# Fitting a nanobody to a molybdopterin synthase sulfur carrier subunit

How can a binder cover exposed hydrophobic side chains when charged ones lie right beside them? This site on the molybdopterin synthase sulfur carrier subunit from Planctomycetota mixes phenylalanines and a methionine, which gain from leaving water, with arginines, which are costly to bury.

Target sequence: MEVQVRLFAGFREGRFNRRAVEVPDGSCLGDLFEQLDLPKGRATIRMVNGRHAELDCPLAADDVVAIFPAIAGG

Starting nanobody: QVQLVESGGRLVQTGGSLRLSCAASGDTSSILLVGWFRQAPGKEREFVAAIEWRDGITYYADSVAGRFTISRDNAKNTVALQMNSLKPEDTAIYYCAADTERDTKYLFAYWGQGTQVTVSS

Folding the sequences together gives this model.
Amino acid sequence: MEVQVRLFAGFREGRFNRRAVEVPDGSCLGDLFEQLDLPKGRATIRMVNGRHAELDCPLAADDVVAIFPAIAGG
Amino acid sequence: QVQLVESGGRLVQTGGSLRLSCAASGDTSSILLVGWFRQAPGKEREFVAAIEWRDGITYYADSVAGRFTISRDNAKNTVALQMNSLKPEDTAIYYCAADTERDTKYLFAYWGQGTQVTVSS
Repeated sequence: MEVQVRLFAGFREGRFNRRAVEVPDGSCLGDLFEQLDLPKGRATIRMVNGRHAELDCPLAADDVVAIFPAIAGG
Repeated sequence: QVQLVESGGRLVQTGGSLRLSCAASGDTSSILLVGWFRQAPGKEREFVAAIEWRDGITYYADSVAGRFTISRDNAKNTVALQMNSLKPEDTAIYYCAADTERDTKYLFAYWGQGTQVTVSS
């Protein structure tokens, strides 16, 4: 299945801003993080369809996933 | 090279409403995402809401969903945060921040100086 991923700030570096990403059916948000080598700490904001999601959140086709930092830069 | 200036913070009573504004200037065509963050005394800065610059897709923290609305003004380069049903726990300095396509630093590269919102019980 495909999900719509948006990465912001340093999460784009070496990756992308926007991409349709293929994941196995039955994947959760944490599986997507592993596939993209994304950090999982509390400094990372995780959004599925505009709302916060935990790493165990199951994903569905065409879900919008947005990842951006939670803490101020310099 | 983006400058952000927040405005609209003031004292309001519990249950009241307030509209914050974030004016962006400089290289605004490079902006990808504008977000609002807040910091209460003695607490870590926390995410409130964000909007994608071009598409207008919105994101909300659970603590504000249904009460706050982030929008981009018809006059380009301004982002607003409409805050309804305010509670004392919404008291904080509110900051806007921007992510731009030119700067891939680990954190948001551009921040305003903040505007104080105080909600009295």

All structures and changes in binding described here come from computation, not from experiment. Residues are numbered sequentially along each chain, without an antibody numbering scheme. Each design is compared with the parent sequence, meaning the best one so far.

## The target's strands and neighboring loop

Problem: What does tyrosine in place of Leu33 in the binder's CDR1 do?

Solution: It is strongly disfavored by the calculation. Leu33 rests against target Phe8 and Phe68. The tyrosine design cannot be placed reliably, so crowding by the larger, more polar ring is only a possible explanation.

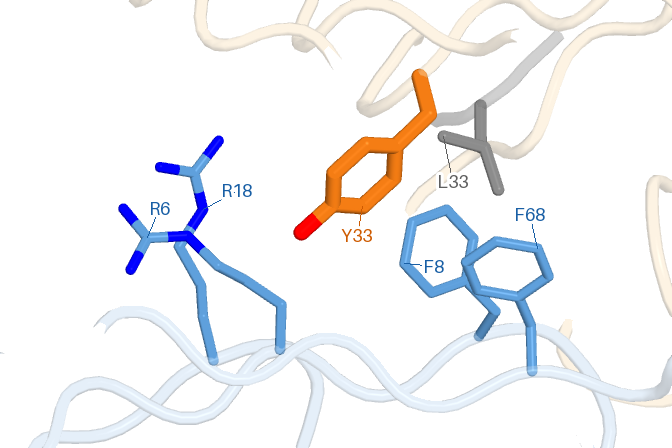
Tyrosine (orange) in place of Leu33 (gray), with target Arg6, Phe8, Arg18 and Phe68 in blue. These views use one predicted model apiece and draw its polar contacts as dashes; the discussion ignores those that don't recur across predictions.

Problem: How does histidine in place of Tyr59 in CDR2 fare?

Solution: This substitution is predicted to destabilize the complex. Tyrosine covers target Met47, Gly50, Ala66 and Phe68, while histidine reaches only Met47 and Phe68. Binder Leu33 also loses Phe68. The smaller, more polar ring probably covers this hydrophobic patch less well.

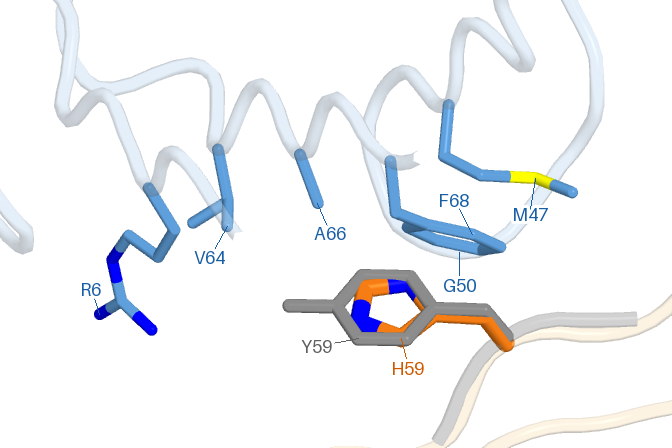
Histidine in place of Tyr59, with target Met47, Gly50, Ala66 and Phe68.

Problem: What follows from leucine in place of Asp55 in CDR2?

Solution: The calculation disfavors it. A salt bridge to target Arg18 becomes simple packing, and binder Glu52 loses its own bridge to Arg18, which likely leaves that charge poorly compensated.

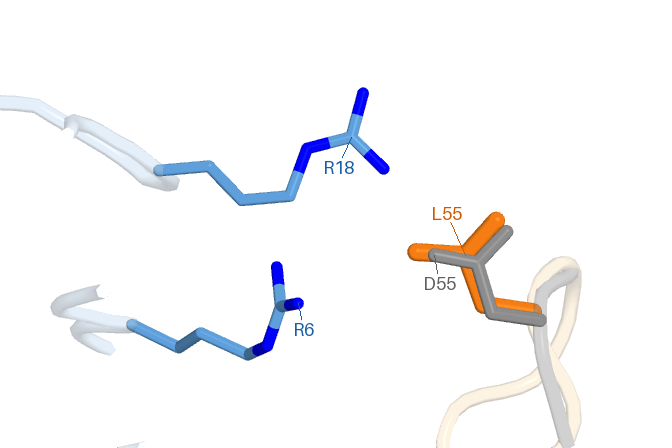
Leucine in place of Asp55, with target Arg6 and Arg18.

Problem: What happens with tyrosine in place of Asp99 in CDR3?

Solution: A less stable complex is predicted. Tyrosine keeps the packing against target Phe8 and Ala9 and the hydrogen bond to Ala9's backbone. However, the salt bridge to target Arg12 becomes a hydrogen bond, and binder Leu32 and Thr100 lose that arginine, suggesting that the negative charge matters.

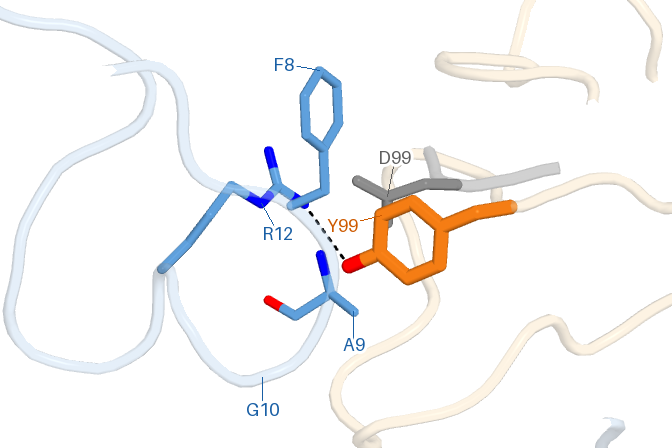
Tyrosine in place of Asp99, with target Phe8, Ala9 and Arg12.

Problem: What is the effect of serine in place of Thr58 in CDR2?

Solution: Predicted stability is essentially unchanged, and the parent sequence stays. Both residues merely graze target Gly50, so threonine's methyl group appears to contribute little.

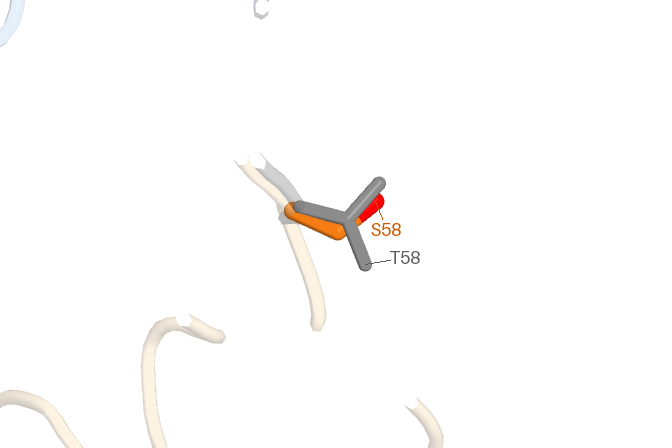
Serine in place of Thr58, with no target residue near enough to show.

## The CDR3 loop

Problem: How does tyrosine in place of binder Leu107 fare?

Solution: It is favored by the calculation and enters the parent sequence. Leucine lies against target Pro69, Ile71, Ala72 and Gly73, and tyrosine against only Pro69 and Ile71. Aromatic rings often pair well with proline, but these contacts alone do not explain the gain.

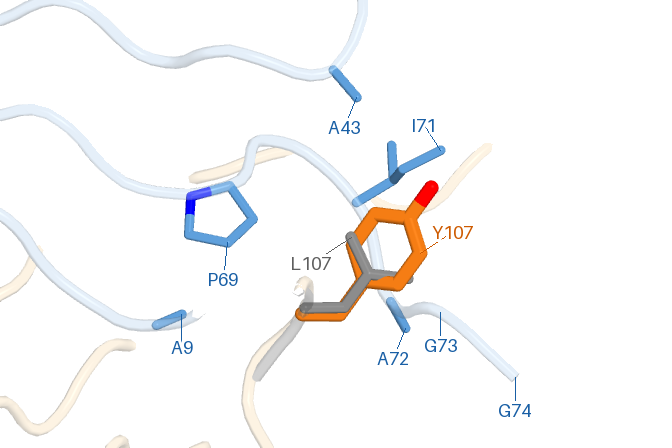
Tyrosine in place of Leu107, with target Pro69, Ile71, Ala72 and Gly73.

Problem: What does glutamine in place of binder Asp99 do?

Solution: It is predicted to destabilize the complex. Glutamine still bonds to the backbone of target Ala9 and reaches Pro69, but gives up Phe8 and the Arg12 salt bridge. Two quite different neutral replacements now point to the value of that charge pair.

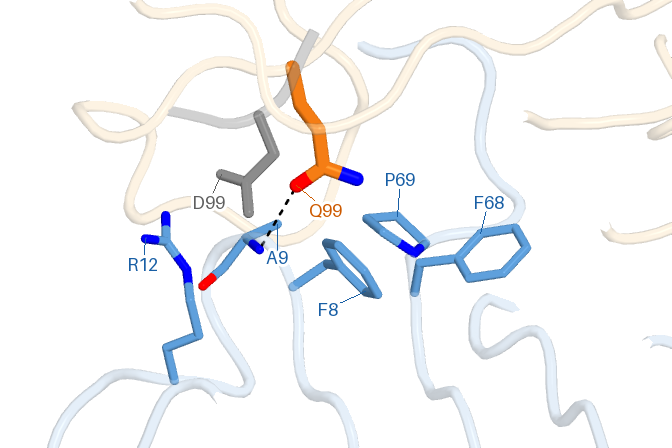
Glutamine in place of Asp99, with target Phe8, Ala9, Arg12 and Pro69.

Problem: What about serine in place of binder Thr100?

Solution: This design is predicted to stabilize the complex and becomes the parent sequence. Either residue hydrogen-bonds to target Arg12 through its backbone, so the contacts offer no explanation. Removing a methyl group may let the loop settle more easily.

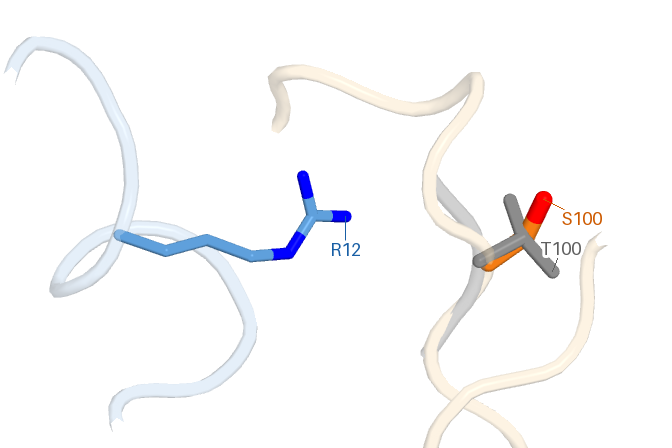
Serine in place of Thr100, with target Arg12.

Problem: What follows from serine in place of binder Thr104?

Solution: The calculation is indifferent, and threonine stays. Packing against target Glu13 gives way to hydrogen bonds with Arg12 and Glu13, while binder Tyr106 loses target Arg42. New hydrogen bonds may gain little where water can supply them too.

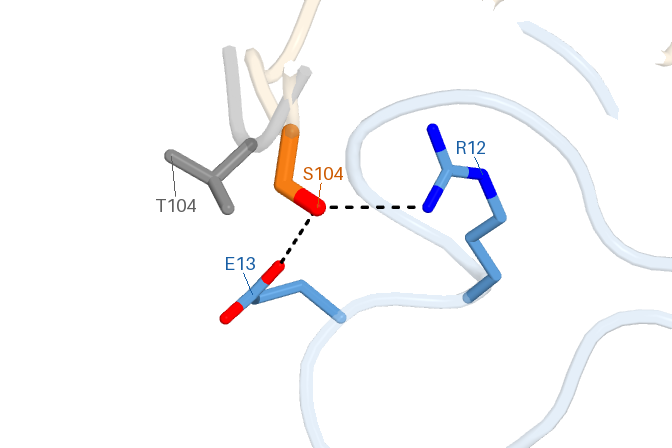
Serine in place of Thr104, with target Arg12 and Glu13.

## The CDR2 and CDR1 side

Problem: How does phenylalanine in place of Arg54 in CDR2 fare?

Solution: It is neither favored nor disfavored by the calculation, and is not kept. Neither side chain makes a lasting contact with the target, which probably explains the tolerance.

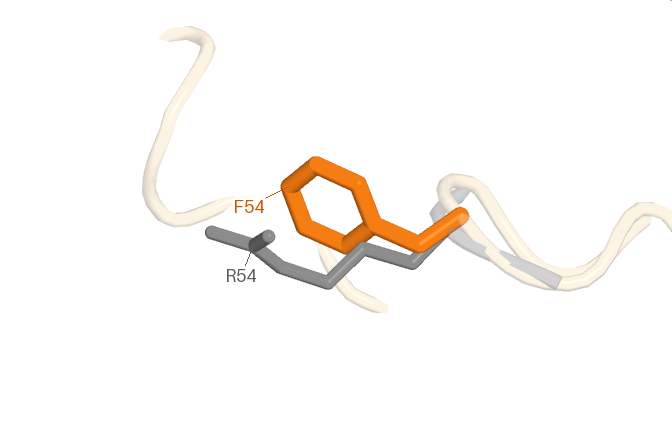
Phenylalanine in place of Arg54, with no target residue near enough to show.

Problem: What happens with aspartate in place of Leu32 in CDR1?

Solution: The calculation favors it, and it joins the parent sequence. Leucine touches target Phe8, Arg12 and Asn17. Aspartate keeps Phe8 and forms salt bridges with both Arg12 and Arg18, which apparently outweighs binder Asp55 losing its bridge to Arg18.

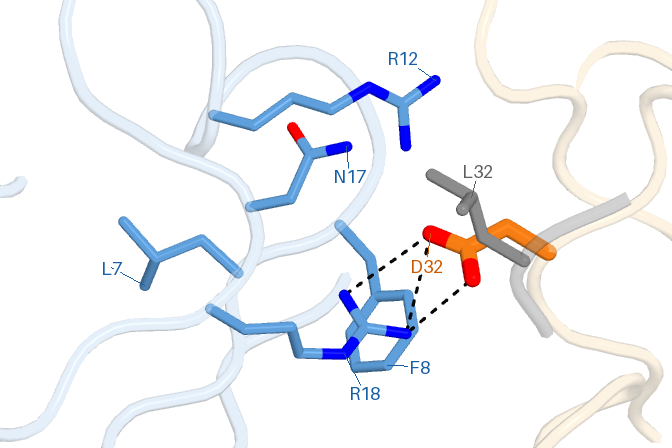
Aspartate in place of Leu32, with target Phe8, Arg12, Asn17 and Arg18.

## The target's tail and the loop around Arg12

Problem: What does tryptophan in place of Tyr107 in CDR3 do?

Solution: It is predicted to destabilize the complex. In this parent sequence tyrosine touches only target Gly73, and tryptophan adds Ala43, Pro69 and Ile71. Yet binder Tyr106 loses target Pro39, and binder Glu101 loses its backbone bond to Arg12. The bulky ring may displace the rest of the loop.

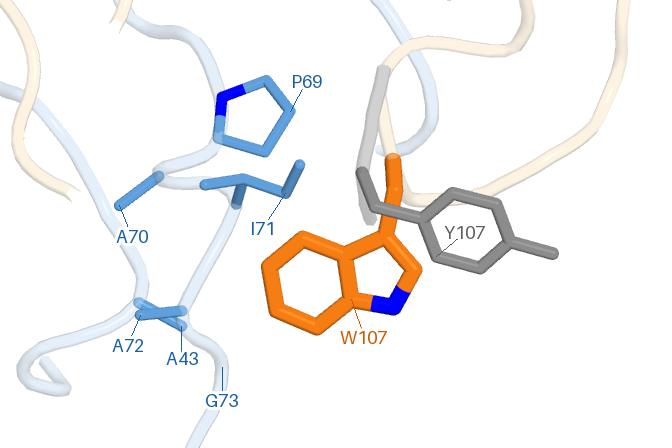
Tryptophan in place of Tyr107, with target Ala43, Pro69, Ile71 and Gly73.

Problem: What about valine in place of binder Tyr107?

Solution: Predicted stability holds about level, and tyrosine stays. Valine only brushes target Ala9 and Pro69, so extensive packing from this position seems unnecessary. Binder Tyr106 also loses its hydrogen bond to target Gly10 at no evident cost.

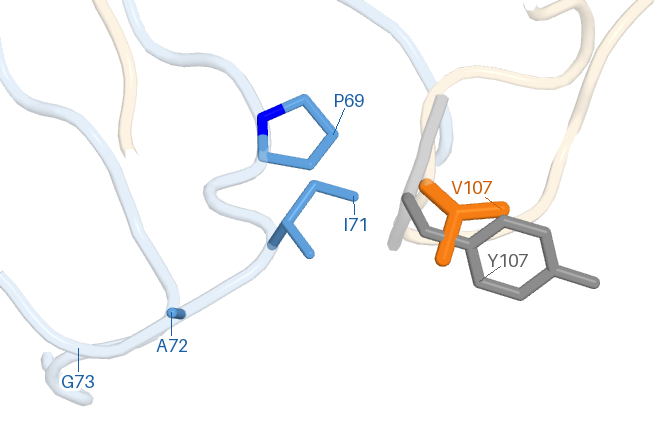
Valine in place of Tyr107, with target Pro69, Ile71, Ala72 and Gly73.

Problem: What is the effect of arginine in place of Tyr106 in CDR3?

Solution: The design is disfavored by the calculation. Tyrosine nestles against target Gly10, Phe11 and Pro39 and bonds to Gly10's backbone, whereas arginine only skims Ala9, Gly10 and Pro69. Lost ring packing is a likely cause.

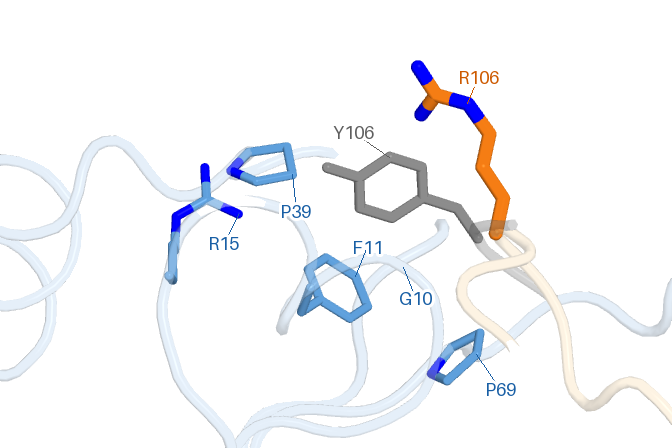
Arginine in place of Tyr106, with target Gly10, Phe11, Arg15 and Pro39.

Problem: How does tryptophan in place of Asp103 in CDR3 fare?

Solution: The prediction hardly moves, and aspartate is retained. This position bonds to target Arg12 through its backbone, which tryptophan does too, so the side chain seems to matter little.

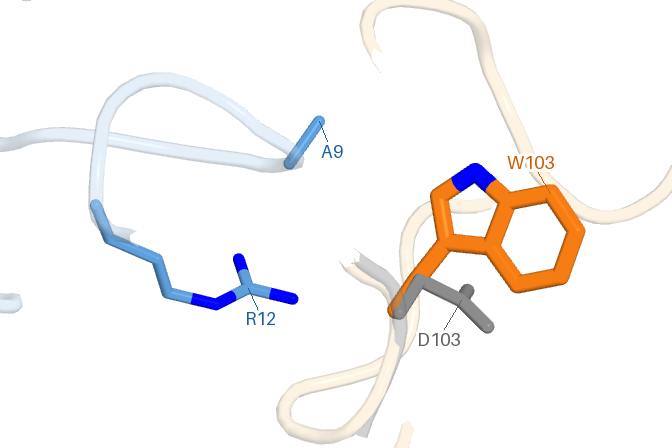
Tryptophan in place of Asp103, with target Ala9 and Arg12.

Problem: What follows from tryptophan in place of Asp32 in CDR1?

Solution: The calculation disfavors it. Tryptophan lies against target Phe8 and Asn17 but forfeits the salt bridges to Arg12 and Arg18, although binder Asp55 regains Arg18. As with leucine, hydrophobic contact seems worth less here than charge pairing.

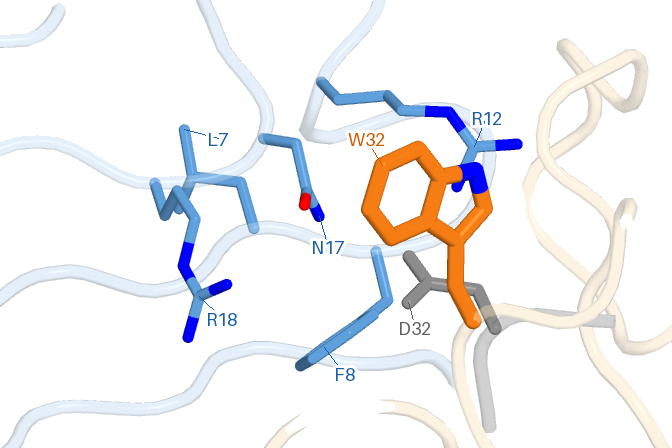
Tryptophan in place of Asp32, with target Phe8, Arg12, Asn17 and Arg18.

Problem: What happens with lysine in place of Tyr106 in CDR3?

Solution: It is predicted to destabilize the complex. Like arginine, lysine loses target Phe11 and Pro39 and scarcely meets Ala9, Gly10 and Pro69. A flexible cation is probably a poor substitute for a ring on this arginine-rich surface.

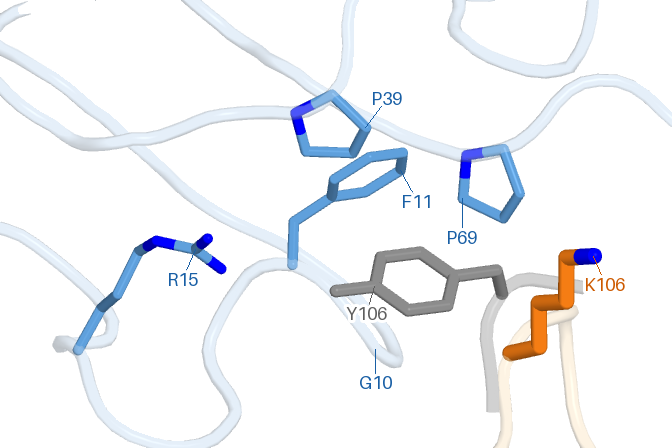
Lysine in place of Tyr106, with target Gly10, Phe11, Arg15 and Pro39.

## The whole interface

The best design carries aspartate in place of Leu32, serine in place of Thr100 and tyrosine in place of Leu107. The calculation strongly favors it over the starting nanobody and models its interface with confidence.

Its sequence: QVQLVESGGRLVQTGGSLRLSCAASGDTSSIDLVGWFRQAPGKEREFVAAIEWRDGITYYADSVAGRFTISRDNAKNTVALQMNSLKPEDTAIYYCAADSERDTKYYFAYWGQGTQVTVSS

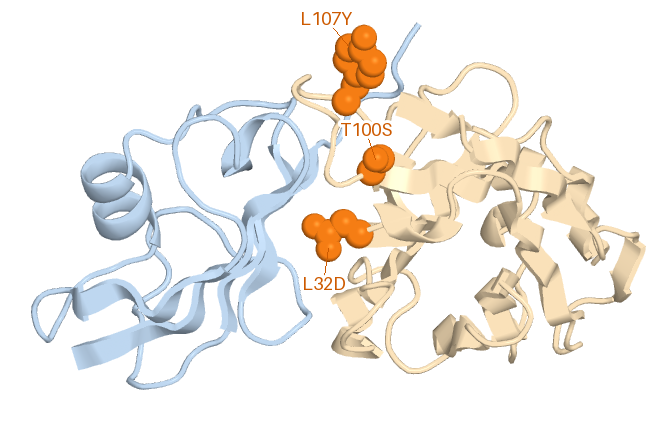
The final complex, with the target pale blue, the binder pale orange and the substituted side chains as orange spheres.

The predictions favor a binder that pairs the target's arginines with acids while covering its hydrophobic patches. Aspartates at binder positions 32 and 99 both engage target Arg12, with Asp32 also reaching Arg18. Binder Asp55 pairs with Arg6, and the untested Glu52 with Arg6 and Arg18. For packing, the predictions prefer leucine at 33 against target Phe8 and Phe68, tyrosine at 59 over Met47 and Phe68, and tyrosine at 106 against Phe11 and Pro39. Serine suits position 100, and tyrosine or valine suits 107, for less clear reasons. Positions 54, 58, 103 and 104 tolerate the substitutions tried.

The predictions argue against neutral replacements for the acids at 32, 55 and 99, and against tyrosine at 33, histidine at 59 or a positive charge at 106. They also disfavor tryptophan at 107, where a side chain gains contacts while its neighbors lose them.